Student: How does an antibody grip a site where exposed hydrophobic side chains sit right beside charged groups and bare backbone?

Tutor: It has to cover the oily parts while finding partners for any polar atoms it buries. That is the problem on this target, a restriction endonuclease type IV Mrr domain-containing protein from Actinomycetes. All structures and outcomes here are computed, not measured.

Student: The target sequence is: MYIVEAKWLKEPVEVHYLGSFVEKVRHKGKNALGLYISVRGFTKGAKERYAEGTCFITMEGVDIFAVLDGHTTLDELLSRKKRHANDTGSCYYPASLMMSE

The starting antibody Fv, numbered sequentially along each chain rather than by an antibody scheme, is: VH: QVQLVQSGGEVKKPGASVKVSCKASGYTIDDHSTSWVRQAPGQGLEWMGWIFEFFGPIKYAQKVQGRVSMTIDTHTSTANMELRSLRSDDTAVYYCAKSGLAFQAPKGDYGMHVWGQGTTVTVSS VL: DVVMTQSPLSLPVTLGQPASISCRSSQSLVDAYGDNRLSWFQQRPGQSPRRLIYKQEKPDSGVPDRFSGSGSGTDFTLKISRVEAEDVGVYYCMQDLHFPYTFGGGTKVEIK

Predicted starting complex, target first:
């Protein structure tokens, strides 16, 4: 089960939006996993701040494109992002990196 | 009606840059990808890359990586492709083509189904 | 890169007779939803390419029913049931599943 937040901002999501989201996820319990969706993506600072030890994974425009254009299913995309987060602690594993492997 | 109208042909010297524009009408350009395809004289079609403004990804073919820039101007409904450091083997007709996502296929919007008329770029010394 | 191999390279045909063009991909073109991501294009002399068939078998609007696509996975065929004079041109297959998108080398159809 995912705790989901989606933002449709003009700009990439900044660190403080993710900080607020982390608090929501942690209040749901130890086993809760967050999914943060931002079509315009995330700032470099946001990606770096949550590069390890995170309780959430991210989706951005390239991820949505990969699902809607038939390159992966949503289930497979989320499964791969969750595995990456478990293995590295990183919230950020975009479909563009997945497809280049 | 969906239509793509490209800028006029150009003659360039090696080392120069060229910018080809592609004006879209009859659809929202940022909701679709725009592909660029070129065709050297007497040769086949070569995909150069595409841009999808709404989702933000840009992909370039490796052969032109580092020399090409693709942009969308949503205000003017225009796709632009700039190719820098031109060589004689960049002589070709350059096409833009409207693409859609696979989920749009029942409407006929999927893939490169609408093409511009082509822009001839000649690179000669 | 996915290599798209077309045969034949040149196809002289008699008016009213069938024509068949083969396209083979170096990788499967079946996407995550089971669709074959193969398109066929026609380029008449001096014109822009025109898409005839998408997702292996689906005709574009306004494409005559004498054109049909078949095949799956890595092997695909475009058929013209009765060739007309307006069918002269070069035909290309293209895949749009794997980046970079790639075209076949083309098949030139001409009237004997």
């Amino acid at each position: 089960m995912y705790i989901v937040e989606a933002k449709w901002l003009k700009e990439p999501v900044e660190v403080h939006y993710l900080g607020s989201f982390v608090e929501k996820v942690r209040h749901k319990g130890k086993n809760a996993l967050g999914l943060y969706i931002s079509v315009r993506g995330f700032t470099k600072g946001a990606k770096e701040r949550y590069a390890e030890g995170t309780c959430f994974i991210t989706m951005e425009g390239v991820d949505i494109f990969a699902v809607l254009d038939g390159h992966t299913t949503l289930d497979e995309l989320l499964s791969r992002k969750k595995r990456h987060a478990n293995d590295t602690g990183s919230c950020y594993y975009p479909a563009s990196l997945m497809m280049s492997e | 009606q969906v239509q793509l109208v490209q800028s006029g042909g150009e003659v360039k010297k090696p080392g120069a840059s060229v910018k080809v524009s592609c004006k879209a009408s009859g659809y929202t350009i940022d909701d679709h990808s725009t592909s660029w395809v070129r065709q050297a004289p007497g040769q086949g079609l070569e995909w150069m890359g595409w841009i999808f403004e709404f989702f933000g990804p840009i992909k370039y073919a490796q052969k032109v990586q580092g020399r090409v820039s693709m942009t969308i101007d949503t205000h003017t409904s225009t796709a632009n492709m700039e190719l820098r450091s031109l060589r004689s083997d960049d002589t070709a007709v350059y096409y833009c083509a409207k693409s859609g996502l696979a989920f749009q296929a029942p409407k006929g919007d999927y893939g490169m189904h609408v093409w511009g008329q082509g822009t001839t770029v000649t690179v000669s010394s | 890169d996915v290599v798209m191999t077309q045969s034949p390279l040149s196809l002289p045909v008699t008016l009213g007779q069938p024509a068949s063009i083969s396209c083979r991909s170096s990788q499967s073109l079946v996407d995550a939803y089971g669709d074959n991501r193969l398109s066929w294009f026609q380029q008449r002399p001096g014109q822009s390419p025109r898409r005839l068939i998408y997702k292996q078998e689906k005709p574009d609007s306004g494409v005559p029913d004498r054109f049909s696509g078949s095949g799956s996975g890595t092997d695909f065929t475009l058929k013209i049931s009765r060739v007309e004079a307006e069918d002269v041109g070069v035909y290309y297959c293209m895949q749009d599943l794997h980046f970079p998108y790639t075209f076949g080398g083309g098949t030139k159809v001409e009237i004997k």

What does a candidate with heavy-chain F52→W and light-chain A32→V do?

Tutor: It performs about the same in silico, so the starting sequence remains the working design. In CDR-H2, tryptophan gives up the phenylalanine's contact with target F65. In CDR-L1, valine keeps the backbone hydrogen bond to target G70 and spreads its packing from T72 onto G70 and H71. Loss and gain may cancel.

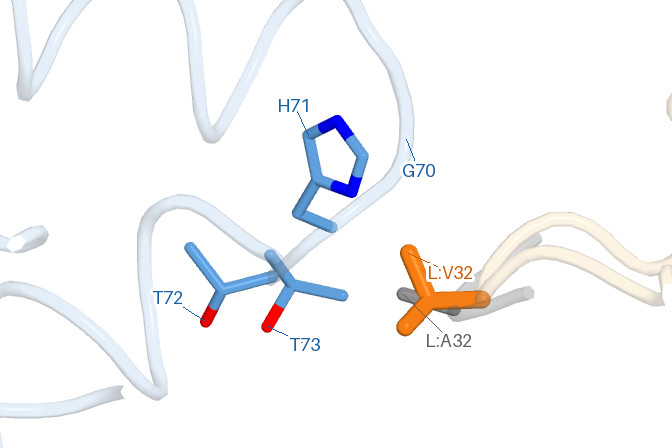
Light-chain A32→V near target G70, H71, T72 and T73, with the old side chain gray, the new one orange and target residues blue. Here and below, any dashes link polar atoms that lie close in one sampled model; a bond that most other predictions lack is treated as absent in the text.

Student: What about heavy-chain A102→N with light-chain R37→Y?

Tutor: That pair is predicted to diminish binding sharply. No reliable pose emerges, so only the old contacts can guide us. Both positions engage target D69: A102 in CDR-H3 through a backbone hydrogen bond, and R37 in CDR-L1 through a salt bridge and a bond to the aspartate's backbone. Neutral tyrosine cannot replace that charge, a plausible cause.

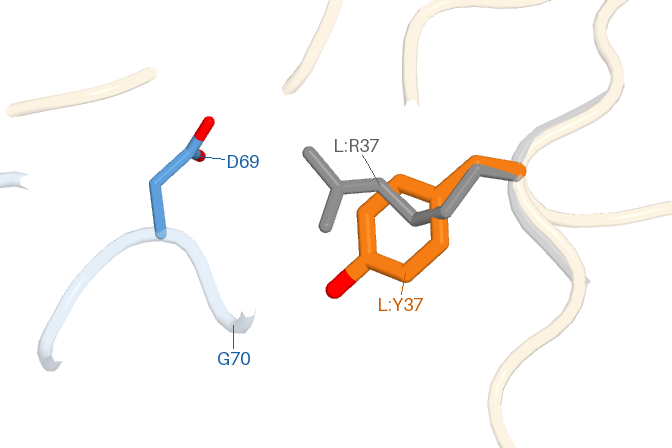
Light-chain R37→Y, overlaid on the working design's pose, with target D69 and G70.

Student: And heavy-chain E53→D with light-chain A32→R?

Tutor: This candidate underperforms badly in silico, with no dependable placement. E53 in CDR-H2 only grazes target R40, and aspartate has less reach. Arginine may crowd the spot where alanine nestles against target G70 and T72. Either could be responsible.

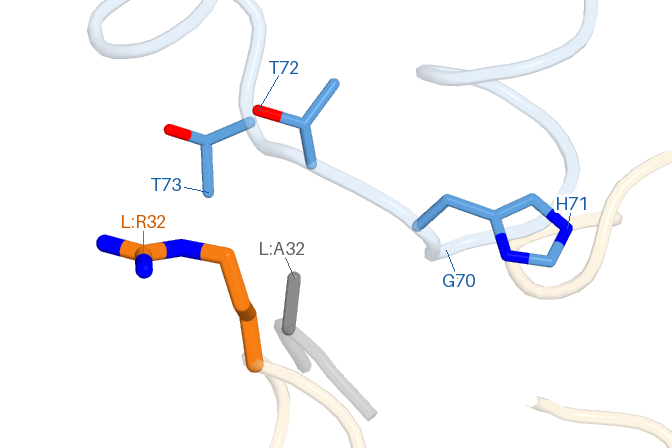
Light-chain A32→R, overlaid on the working design's pose, with target G70, H71, T72 and T73.

Student: How do heavy-chain F52→L and light-chain R37→T fare?

Tutor: They are predicted to destabilize the complex severely. The pose is again unresolved. Leucine removes the ring that lies against target F65, and threonine is short and uncharged. Both candidates lacking light-chain R37 fall hard, suggesting that target D69 needs its partner, though neither isolates that substitution.

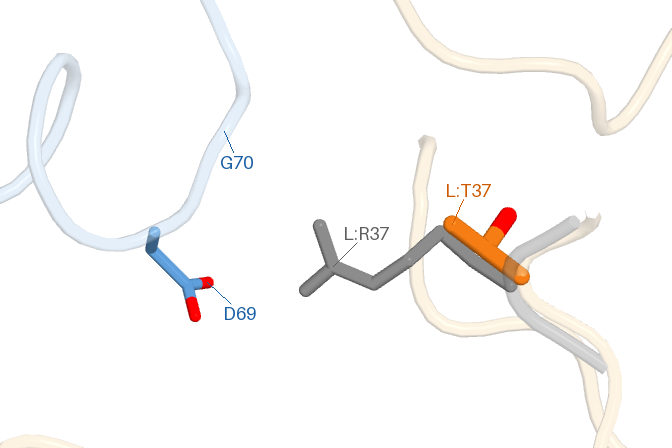
Light-chain R37→T, overlaid on the working design's pose, with target D69 and G70.

Student: Suppose we take heavy-chain F55→E and L101→Y?

Tutor: Predicted binding diminishes greatly, and no trustworthy pose remains. F55 in CDR-H2 rests on target G61, I64, F65 and L68, while L101 in CDR-H3 covers target F65, L68 and D69. Burying a carboxylate on that mostly oily helix is likely costly, and tyrosine may not fit the leucine's space.

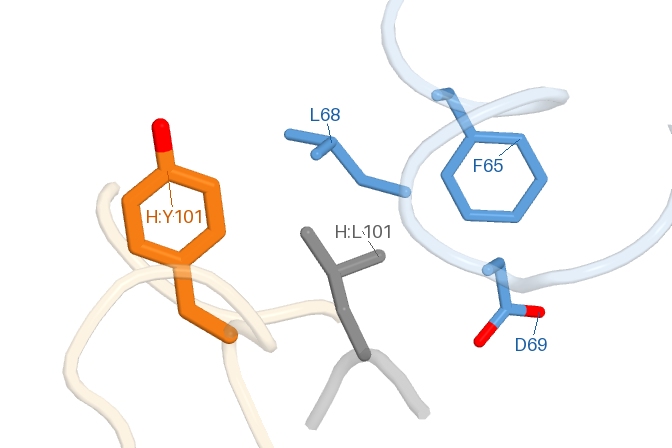
Heavy-chain L101→Y, overlaid on the working design's pose, with target F65, L68 and D69.

Student: What happens with heavy-chain K59→Y and light-chain D60→N?

Tutor: This candidate outperforms in silico and becomes the working design. Neither old residue has a lasting target contact. The new tyrosine in CDR-H2 just brushes target S100, and the asparagine in CDR-L2 stays clear. Elsewhere, heavy-chain E53 gains a salt bridge and a backbone hydrogen bond with target R40, and heavy-chain F55 reaches target V39, while light-chain Y33 loses its bond to the target's V67 backbone. The benefit may be indirect, through how CDR-H2 settles.

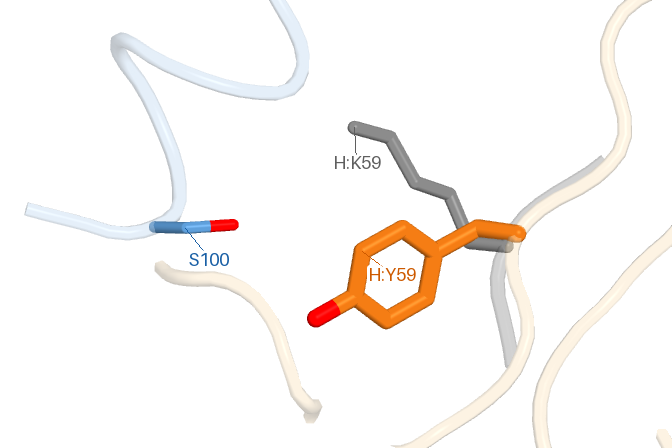
Heavy-chain K59→Y near target S100, with the earlier binder overlaid on the candidate's pose.

Student: From there, what do heavy-chain F55→Y and G100→N do?

Tutor: A large destabilization of the complex is predicted. F55 lies among target W8, V39, G61, I64 and L68, but tyrosine contacts only G61 and F65, perhaps because its hydroxyl suits that hydrophobic hollow poorly. Heavy-chain F52 also leaves target F65. Position 100 skims target D69 either way, although replacing glycine could strain CDR-H3.

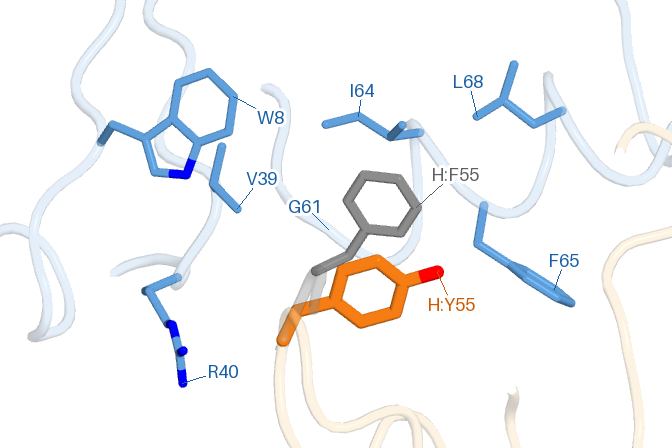
Heavy-chain F55→Y with target W8, V39, R40, G61, I64, F65 and L68.

Student: How about heavy-chain F54→A with L101→Y?

Tutor: It underperforms in silico. Alanine in CDR-H2 still touches target W8, though with less surface to offer. Tyrosine at 101 abandons target F65, L68 and D69, and heavy-chain Y110 takes over that patch. The exchange seems incomplete, since heavy-chain F52 and F55 also shed contacts.

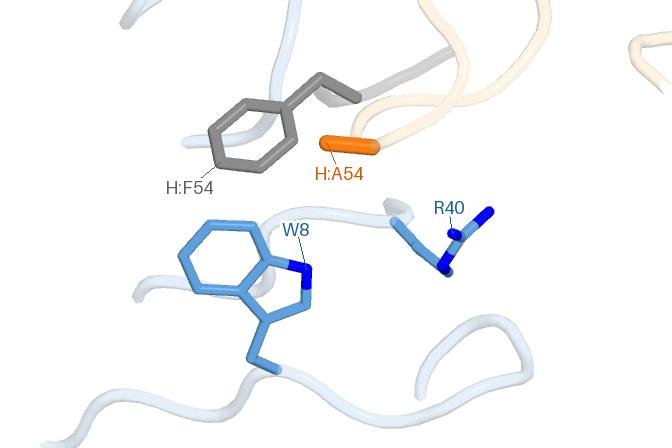
Heavy-chain F54→A with target W8 and R40.

Student: What of heavy-chain Y110→D and light-chain Y33→L?

Tutor: Together they are predicted to diminish binding. Leucine in CDR-L1 sits on target G70 as tyrosine does. Aspartate in CDR-H3 loses the tyrosine's faint contact with target D69. Repulsion between the acids is conceivable, but the contacts give no clear explanation.

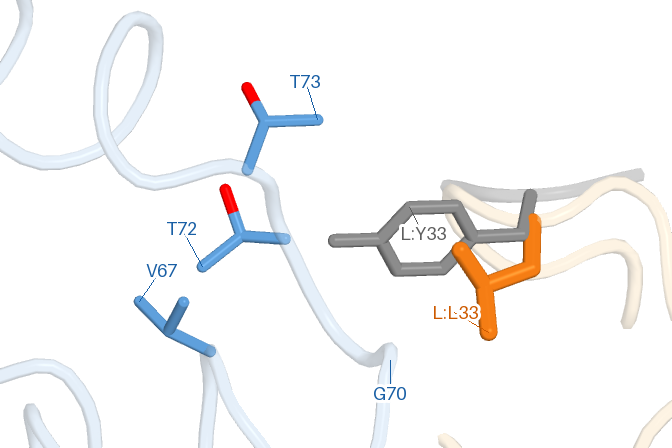
Light-chain Y33→L with target V67, G70, T72 and T73.

Student: And heavy-chain Y59→N with light-chain Y101→L?

Tutor: In silico, this candidate underperforms by a wide margin. Position 59 trades a glancing contact with target S100 for one with S96. Y101 in CDR-L3 lightly touches target F65, D69, H71 and M99, whereas leucine holds none of them. Heavy-chain P57 also comes off target G61 and V62. These rings may support the interface's shape more than their slight contacts suggest.

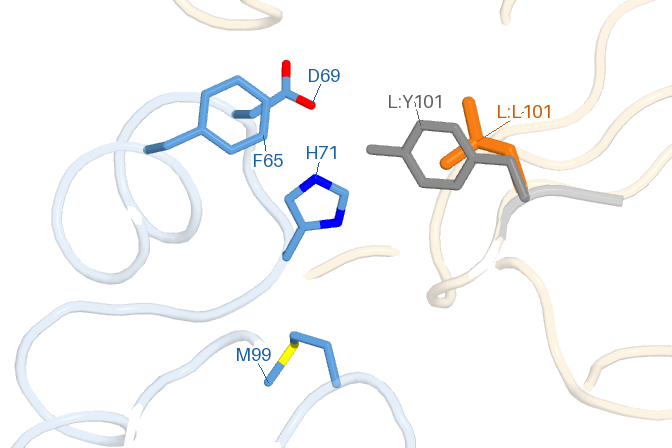
Light-chain Y101→L with target F65, D69, H71 and M99.

Student: What comes of heavy-chain A102→H and light-chain A32→H?

Tutor: The complex is predicted to be destabilized. The histidines keep the backbone bonds to target D69 and G70, and the light-chain one adds packing on target T73 and a hydrogen bond to E76. However, heavy-chain F55 loses target W8 and V39. The added bulk may shift the antibody enough to outweigh the new contacts.

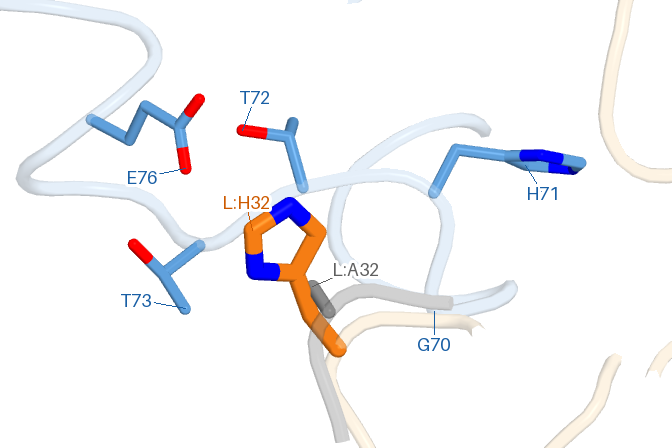
Light-chain A32→H with target G70, H71, T72, T73 and E76.

Student: How does heavy-chain G56→R do alongside light-chain Y101→I?

Tutor: The prediction is diminished binding. Where glycine in CDR-H2 merely skirts target R40, arginine presses a like charge against it, and heavy-chain E53 loses its bonds to R40. Isoleucine drops the tyrosine's light contacts, as leucine does. Both could contribute, despite new bonds from light-chain Y33 to the target backbone.

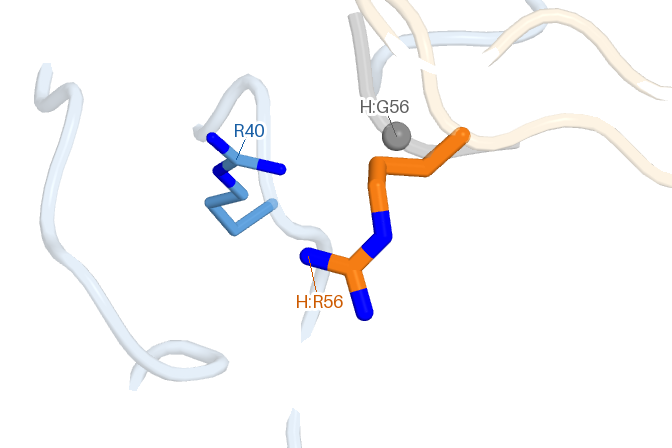
Heavy-chain G56→R with target R40.

Student: What about heavy-chain G56→S with light-chain L97→V?

Tutor: Predicted binding is essentially unchanged, and the working design stays. Serine hydrogen-bonds to target R40, perhaps offsetting the lost bonds from heavy-chain E53, and heavy-chain Y59 now bonds to target S100. Valine in CDR-L3 keeps the backbone bond to target H71 but lacks the leucine's packing there.

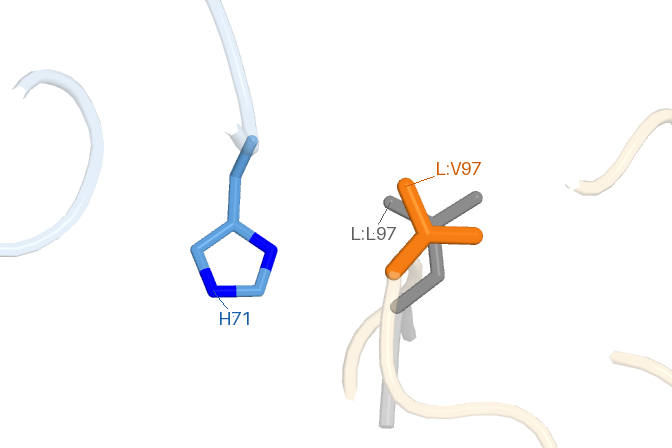
Light-chain L97→V with target H71.

Student: And heavy-chain P57→D with light-chain F99→N?

Tutor: These are predicted to destabilize the complex greatly. F99 in CDR-L3 lies against target S96, M99 and S100, with a backbone bond to M99, and asparagine retains none of this. In CDR-H2, aspartate keeps target V62 but loses G61, and neighboring F55 slips off target W8, V39 and L68. Losing both nonpolar cover and proline's rigidity probably hurts.

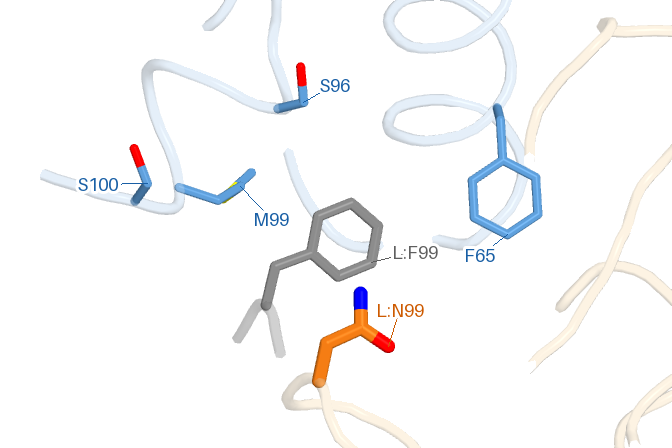
Light-chain F99→N with target F65, S96, M99 and S100.

Student: What do light-chain Y33→D and D96→A give?

Tutor: A steep drop in predicted binding. There is no credible pose to inspect. Y33 rests on target G70, so aspartate would bring negative charge near an acidic stretch that includes D69. D96 in CDR-L3 hardly meets target H71, but might help organize the loops. Both ideas are conjecture.

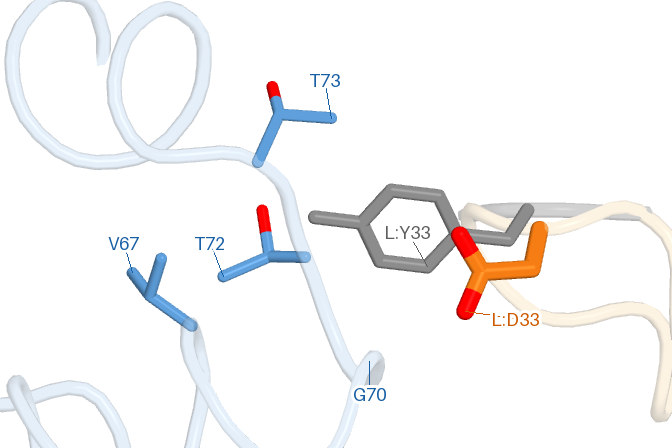
Light-chain Y33→D, overlaid on the working design's pose, with target V67, G70, T72 and T73.

Student: How do heavy-chain A102→R and light-chain A32→Q compare?

Tutor: They underperform in silico. Arginine keeps the alanine's contacts with target D69 without forming a salt bridge. Glutamine bonds to the backbone of target T72 and T73, but the backbone bond to G70 disappears, and heavy-chain L101 leaves target L68. Again, larger residues at these positions seem to disturb the fit.

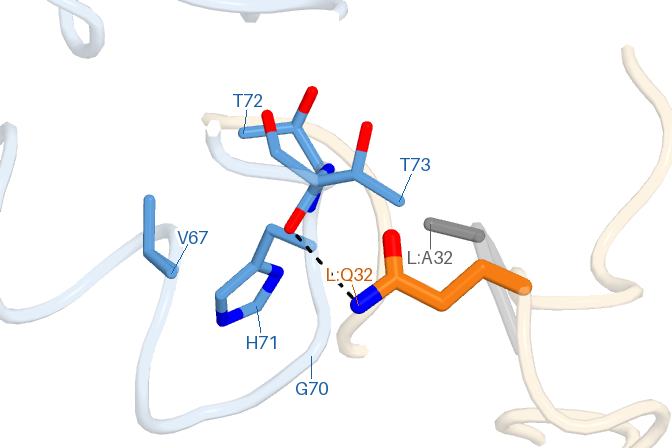
Light-chain A32→Q with target V67, G70, H71, T72 and T73.

Student: What about heavy-chain F103→H with light-chain Y33→K?

Tutor: This pair is predicted to boost binding, and it becomes the working design. Histidine in CDR-H3 preserves the phenylalanine's packing on target L68 and adds a hydrogen bond to that residue's backbone. Lysine only grazes target G70, though its charge may suit the acidic surroundings. Heavy-chain F55 loses target W8, apparently a tolerable loss. Neither substitution can take the credit alone.

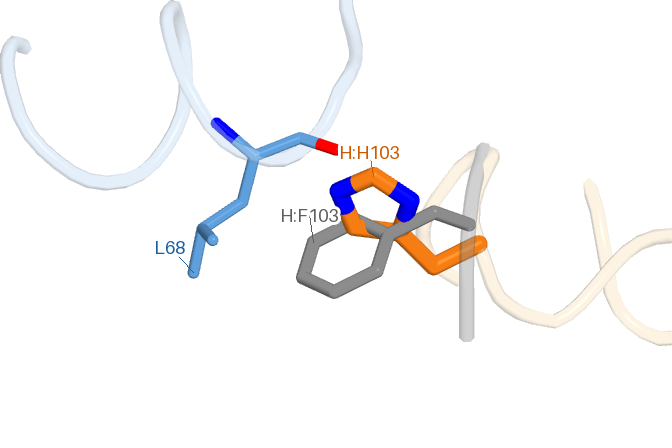
Heavy-chain F103→H with target L68.

Student: Which design is best overall?

Tutor: That one, carrying heavy-chain K59→Y and F103→H and light-chain Y33→K and D60→N. It far outperforms the start in silico, although its predicted interface is only moderately certain.

Its sequence is: VH: QVQLVQSGGEVKKPGASVKVSCKASGYTIDDHSTSWVRQAPGQGLEWMGWIFEFFGPIYYAQKVQGRVSMTIDTHTSTANMELRSLRSDDTAVYYCAKSGLAHQAPKGDYGMHVWGQGTTVTVSS VL: DVVMTQSPLSLPVTLGQPASISCRSSQSLVDAKGDNRLSWFQQRPGQSPRRLIYKQEKPNSGVPDRFSGSGSGTDFTLKISRVEAEDVGVYYCMQDLHFPYTFGGGTKVEIK

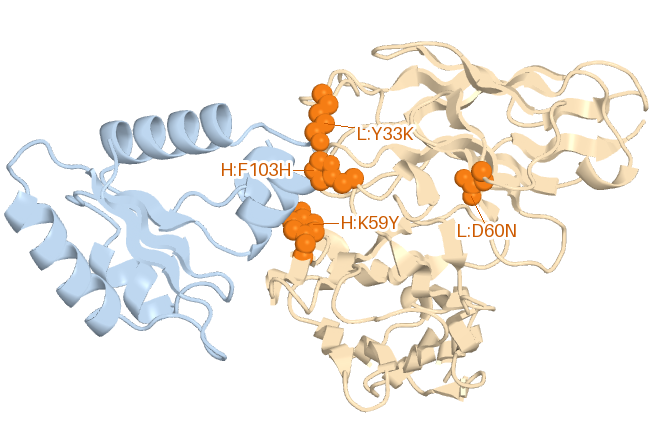
The whole final complex, with the target pale blue, the binder pale orange and side chains that differ from the start as orange spheres.

Student: So what does this target want from a binder?

Tutor: With the caution that substitutions come in pairs, the predictions favor nonpolar cover over the target helix from G61 to L68, supplied by heavy-chain W50, F52, F55, P57 and L101. Heavy-chain F54 covers target W8, and light-chain F99 covers target M99 and its neighbors.

Around that core, they favor complementary charges: light-chain R37 for target D69, and heavy-chain E53 for target R40, where a serine at heavy-chain 56 may stand in. Small residues at heavy-chain 102 and light-chain 32 suit the close backbone bonds to target D69 and G70. The best design also has a ring able to hydrogen-bond at heavy-chain 103, lysine at light-chain 33, and tyrosines at heavy-chain 59 and light-chain 101.

They disfavor polar groups at heavy-chain 55 and 57 or light-chain 99, tyrosine at heavy-chain 101, and bulk at the small positions. They also argue against removing light-chain R37, placing a positive charge against target R40, or adding acids near target D69.